Designing a Minibinder Against a DUF3037 Domain-Containing Protein

The target was a DUF3037 domain-containing protein, possibly just one domain of it, with this sequence: MSETHIHMAGHVTERHITRTGQGGDRDVFEYALLRVVPRVERGECINAGVVLYCRAQGYVGARTHLDEARLLALDPEADAAGVRAALGAIERHCAGGEQAGQAARDDAGRRFRWLIAPRSTVVQPGPVHTGLTIDPAAETDRLLDLLVR

Its binding site combined a helical face, including A85, A86, A89, R92, H93 and W114, with loops carrying V37 to E41, D79, and P118 to V122.

The starting binder was a helical miniprotein of 94 residues: SLRLRQMMKMFEQLAFLLYLLYNFGEKPFTPEDFDEPFERQVKFVKRKLNIELTEEDKKVLERVKKELRRLVPTGDFMKMKNAVIKIFEEEINQ

Structure prediction before any mutation:
């Protein structure tokens, strides 16, 4: 009965589990879209990423994809390089790292809350939504493919 | 004033963007990398609030620019945010 069960040393999930037929090993997650707003006065945006948080699994992650043709269609003078830099910084912030400053030392929930705070900058979070998943990293990728690409 | 409070919030948000770019950016952050995001935020403020900047607004923003430039290398977002707040609150309370 271990890790496979197993057995185990304190699994995150072994809080309770081991079996078959349980049905829902799904955990609640929260996500927001990352939107690019090249000209705030026009109110137009494109989706360019997903940030997702799953408390039960200690997960926070971001995936981004910038469609530059769509961005330039909204604003021919948009700073695509600057937008790409901001999106990449958000992905790396979620990935963390010991040299990443104060945010990397905070838990996943604090990192998520910093990213979804309302902003009036060229990259803005959308509303927070919730769902259920067994694999938050895969869910983040799936949401990127569905809502952004 | 309401205008100064709105500007304060937008420059707190710039502080977070600069923090992200400095700490998680792909390239080393240079002084010129600071100037472009700052000037873009000024443009956003003017457009979002539909205003022209007064001479007093420009003085406040120069103080903000100077402090953010000094504090970005610390990598401390809360220190940067608090500096923005302090500058704007001093102006609001005069």
């Amino acid at each position: 009965m271990s890790e496979t069960h197993i057995h185990m040393a304190g699994h995150v999930t072994e809080r309770h589990i081991t079996r078959t037929g349980q049905g829902g090993d799904r955990d609640v997650f929260e996500y927001a879209l990352l939107r690019v707003v090249p000209r705030v006065e026009r109110g137009e945006c494109i989706n360019a990423g997903v940030v997702l948080y799953c408390r039960a699994q200690g997960y926070v992650g971001a995936r981004t994809h910038l469609d530059e043709a769509r961005l330039l269609a909204l604003d021919p003078e948009a700073d695509a390089a600057g937008v790409r830099a901001a999106l990449g910084a958000i992905e790396r912030h979620c990935a963390g790292g010991e040299q990443a400053g104060q945010a990397a030392r905070d838990d996943a929930g604090r990192r998520f809350r910093w990213l979804i705070a309302p902003r009036s900058t060229v990259v803005q979070p959308g509303p927070v939504h919730t769902g259920l998943t067994i694999d938050p990293a895969a869910e983040t990728d799936r949401l990127l493919d569905l809502l952004v690409r | 004033s309401l205008r100064l409070r709105q500007m304060m919030k937008m420059f707190e948000q710039l502080a977070f963007l600069l923090y992200l770019l400095y700490n998680f950016g792909e390239k080393p952050f240079t002084p010129e990398d600071f100037d472009e995001p700052f000037e873009r935020q000024v443009k956003f403020v003017k457009r979002k609030l539909n205003i022209e900047l007064t001479e007093e607004d420009k003085k406040v923003l120069e103080r903000v620019k100077k402090e953010l430039r000094r504090l970005v290398p610390t990598g401390d977002f809360m220190k940067m945010k608090n500096a923005v707040i302090k500058i704007f609150e001093e102006e609001i309370n005069q």

All structures and binding effects described here were computed, and none was measured. Each round made one mutation in the best design so far, called the reference, and was judged against it. Mutated positions always belong to the binder.

In round 1, with L to R at position 21, predicted binding came out weaker than for the reference. The leucine, in helix 1, had rested against target A85, and the variant could not be placed reliably on the target. A long, charged side chain probably suited that small nonpolar patch poorly, and the leucine stayed.

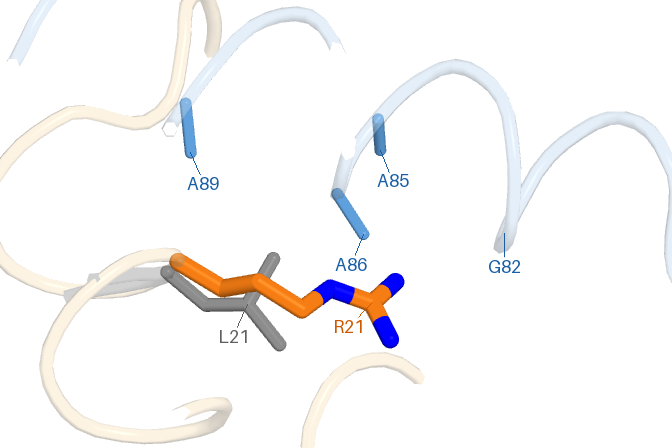
L to R at position 21 near target A85 and A86, with the old side chain gray, the new one orange and target residues blue. Each close-up shows one of several predicted models, with close polar atoms joined by dashes; the text goes by what most predictions agree on, which may be fewer bonds.

In round 2, with Q to K at position 13, the binder was predicted to bind far less tightly. This helix 1 glutamine had hydrogen-bonded to the backbone of target P118 and S120 while lying against R119. The lysine variant had no dependable binding geometry and was dropped. Repulsion from the positive target R119 was a plausible cause.

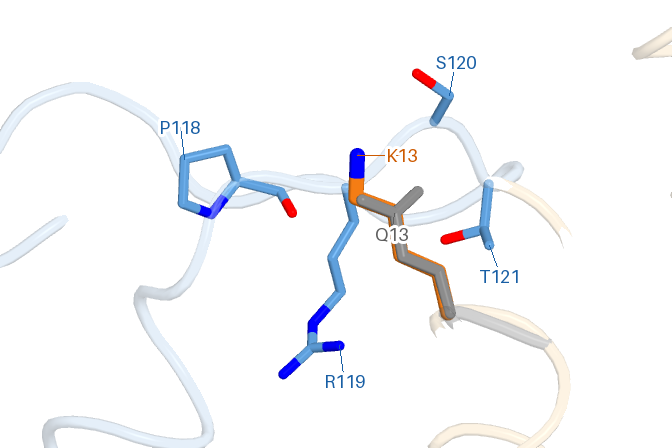
Q to K at position 13, laid onto the reference pose beside target P118, R119 and S120.

In round 3, following Q to M at position 41, modelled binding was greatly reduced. The glutamine, in helix 2, had formed a hydrogen bond with the backbone of target S120. Methionine is similar in size but lacks the amide, which suggested that the polar group mattered. No trustworthy complex emerged, and the reference stood.

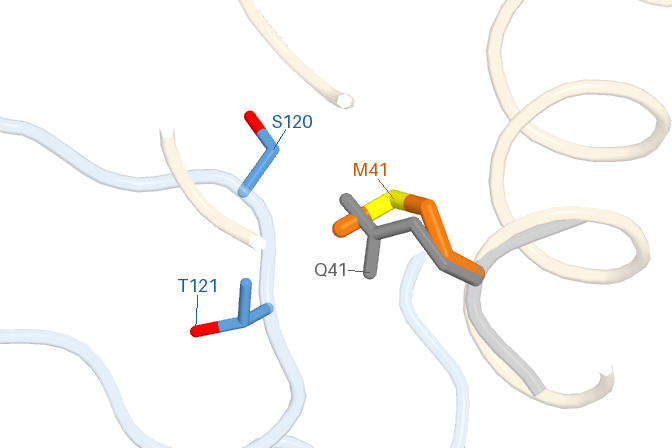
Q to M at position 41, overlaid on the reference pose with target S120 and T121.

In round 4, with Q to R at position 41, computed binding came out far weaker. The variant's placement was uncertain, and it was discarded. Arginine can donate hydrogen bonds, but its length and charge may have kept it from replacing glutamine at the target S120 backbone.

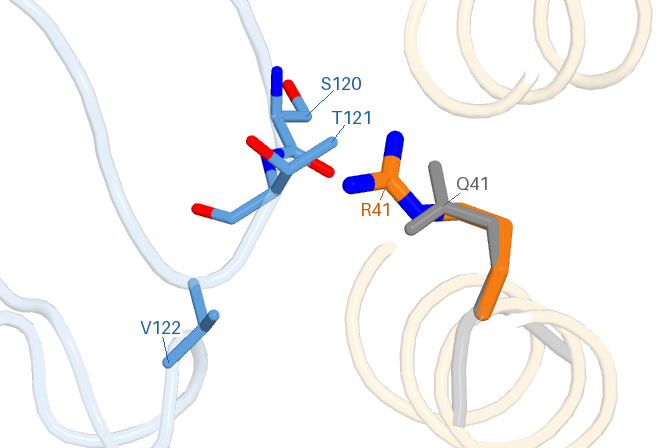
Q to R at position 41, laid onto the reference pose near target S120, T121 and V122.

In round 5, with F to K at position 24, the binder was expected to hold the target less tightly. The helix 1 phenylalanine had lain against target A89, R92, H93 and A100, with its backbone hydrogen-bonded to R92. Lysine gave no convincing arrangement and was not kept. It removed a broad ring and presumably brought positive charge near target R92.

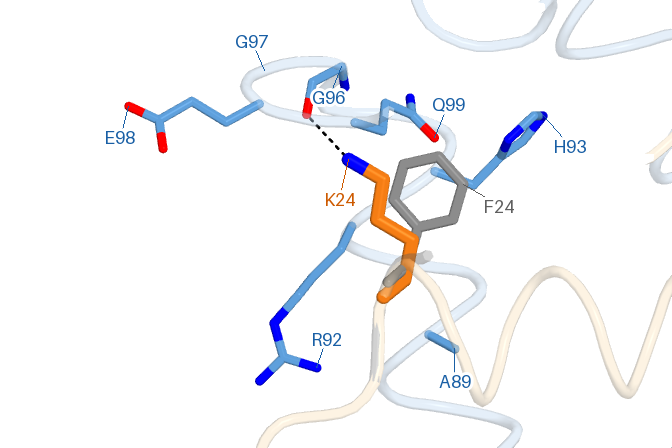
F to K at position 24, with target A89, R92 and H93.

In round 6, following F to Q at position 24, predicted binding was sharply reduced, again without a reliable model of the complex. Since a neutral replacement also lost ground, charge alone seemed an unlikely explanation at this position. The shared problem was probably the loss of the ring against the target helix, and phenylalanine remained.

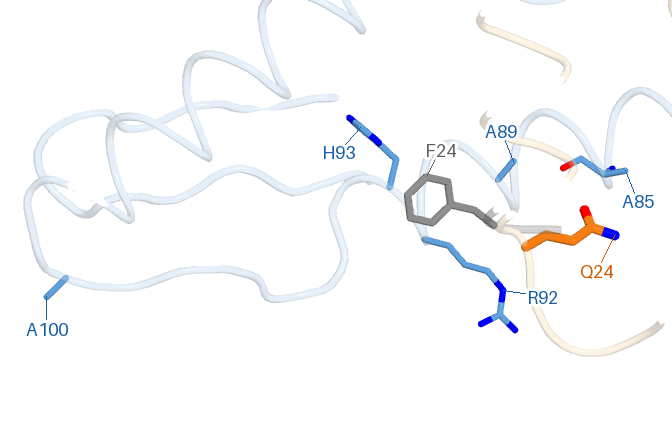
F to Q at position 24, with target A89, R92, H93 and A100.

In round 7, with R to H at position 47, modelled binding came out about equal to the reference. The helix 2 arginine had made a salt bridge with target E41 but also sat near the positive R39. Histidine touched target V40 and E41, while binder F16 and Y19 lost some packing. Giving up an attraction and a repulsion together may have roughly cancelled out. The reference did not change.

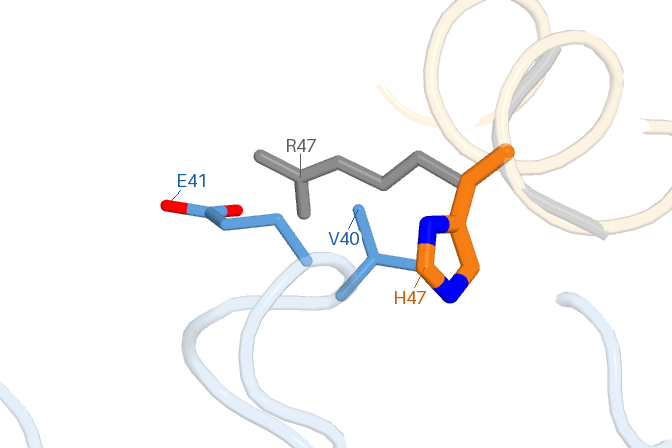
R to H at position 47 near target V40 and E41, with the old binder laid onto the new pose.

In round 8, with R to L at position 40, the binder was predicted to bind more tightly. This helix 2 residue traded a salt bridge with target D79 for packing against V122. Binder F44 also gained contact with target P38, and binder Y19 lost contact with target A103. Exposed salt bridges compete with water, so nonpolar packing may have been worth more here. This variant became the reference.

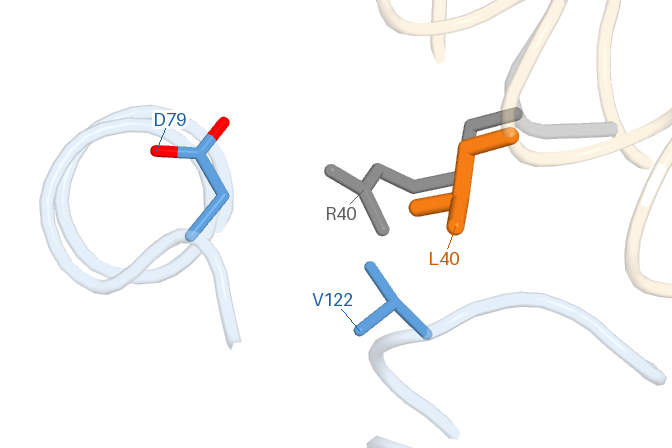
R to L at position 40, with target D79 and V122.

In round 9, following R to Q at position 47, computed binding was reduced. Glutamine hydrogen-bonded to target E41 and removed the like charge near R39, but binder M10 lost touch with target S120, and binder K48 with target V40. The local contacts did not explain the decline, though those other losses might have. Arginine was retained.

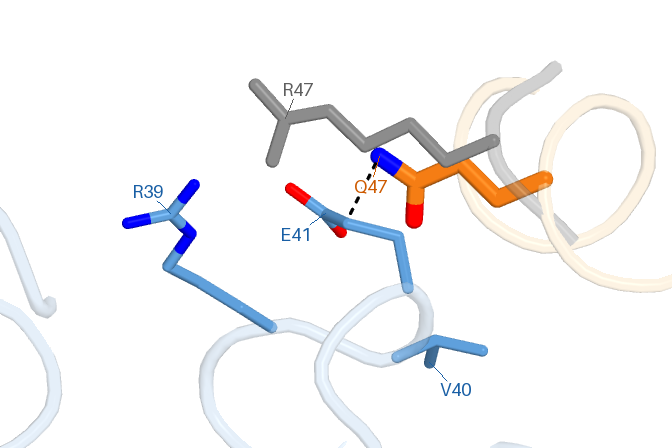
R to Q at position 47, with target R39, V40 and E41.

In round 10, with Q to H at position 41, predicted binding came out far weaker. Histidine only grazed target S120 and T121, and the hydrogen bond to the S120 backbone disappeared, as did one from binder K48 to that serine. The rigid ring probably could not put a donor where the amide had been, and the mutation was rejected.

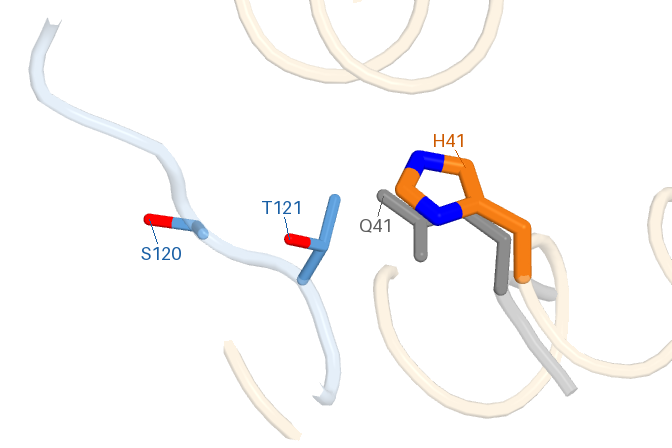
Q to H at position 41, with target S120 and T121.

In round 11, with Q to V at position 41, the modelled binder appeared to bind far less tightly. It could not be positioned with any certainty and was set aside. Valine's short, nonpolar side chain cannot hydrogen-bond to target S120. Together with methionine, arginine and histidine, it suggested that this spot needed both the reach and the amide of glutamine.

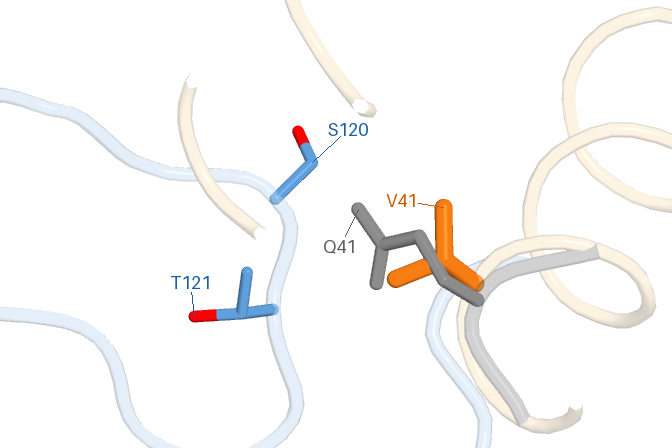
Q to V at position 41, overlaid on the reference pose with target S120 and T121.

In round 12, following E to R at position 36, predicted binding was enhanced. The helix 2 glutamate had sat near target D79, which is also negative, whereas arginine lay against D79 and formed a salt bridge. Turning repulsion into attraction was the likely benefit. Among other shifts, binder L40 now met target D79 and binder L17 met target A86. The mutation joined L40 in the reference.

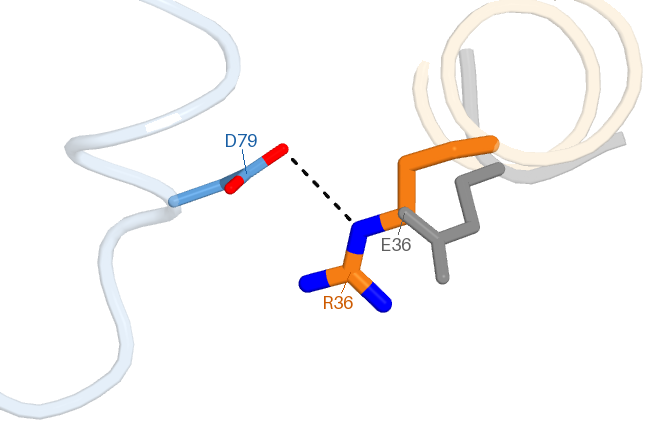
E to R at position 36, with target D79.

In round 13, with L to Y at position 17, computed binding came out far weaker. Both side chains reached from helix 1 to target A86, so that contact did not explain the drop. Elsewhere, binder L40 left target D79 while binder E26 and K48 gained packing. The bulkier ring may have disturbed how the binder sat, and leucine was kept.

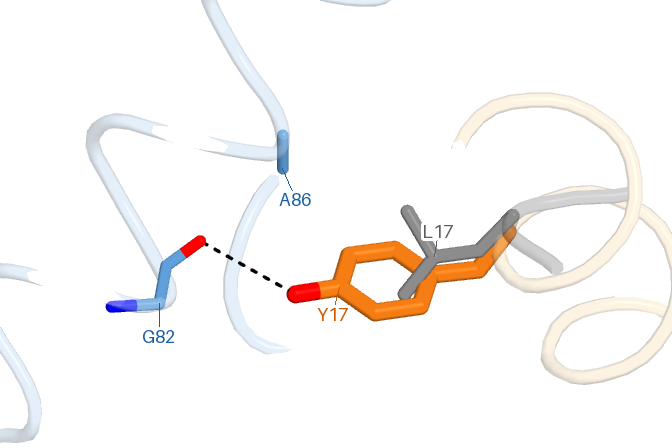
L to Y at position 17, with target G82 and A86.

In round 14, with Q to D at position 13, the binder was predicted to bind far more tightly. Aspartate kept the packing against target R119 and a hydrogen bond to the S120 backbone, and added a salt bridge with R119. It gave up the bond to the target P118 backbone, but binder K9 supplied one. Given the opposite result with lysine, charge complementarity was the likely reason. This variant became the reference.

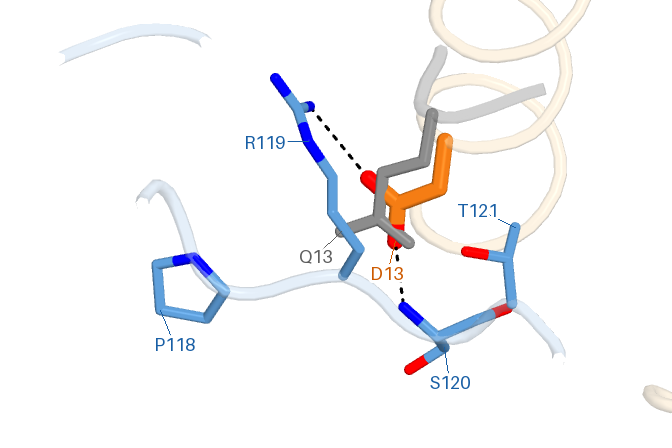
Q to D at position 13, with target P118, R119 and S120.

In round 15, following F to L at position 24, modelled binding was reduced. Leucine kept the contacts with target A89, R92 and H93, including the backbone hydrogen bond. Binder E26 gained a salt bridge with target R92, while binder Y19 parted from target H93. A flat ring probably covered this patch better than a smaller aliphatic group, and phenylalanine stayed.

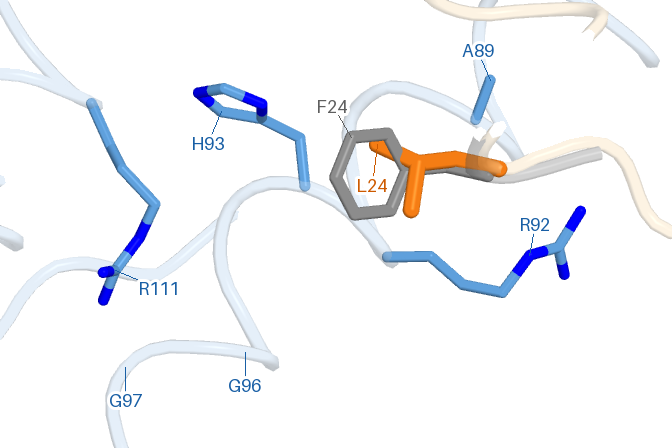
F to L at position 24, with target A89, R92 and H93.

The best design came from round 14 and was predicted to bind far better than the start, with a confidently modelled interface. It combined R to L at position 40, E to R at position 36 and Q to D at position 13: SLRLRQMMKMFEDLAFLLYLLYNFGEKPFTPEDFDRPFELQVKFVKRKLNIELTEEDKKVLERVKKELRRLVPTGDFMKMKNAVIKIFEEEINQ

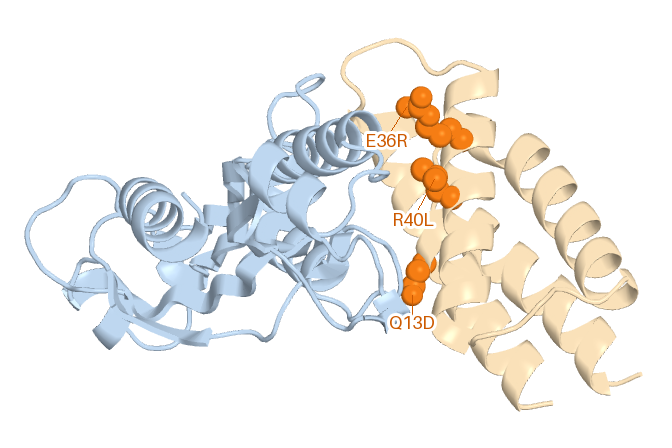
The final complex, with the target pale blue, the binder pale orange and side chains that differ from the start as orange spheres.

Overall, the predictions favored a binder that met the target's P118 to V122 loop with well-matched polar groups: aspartate at position 13 for target R119, and glutamine at 41 for the S120 backbone. Near target D79 they favored arginine at 36 and leucine at 40. On the helical face they preferred leucines at 17 and 21 and phenylalanine at 24. Binder F16, Y19, F44 and F77 added aromatic packing but were never varied, while position 47 tolerated histidine better than glutamine.

The predictions argued against like charges facing target R119 or D79, against tyrosine at 17 or arginine at 21 opposite the target's alanines, and against giving up either the ring at 24 or the amide at 41.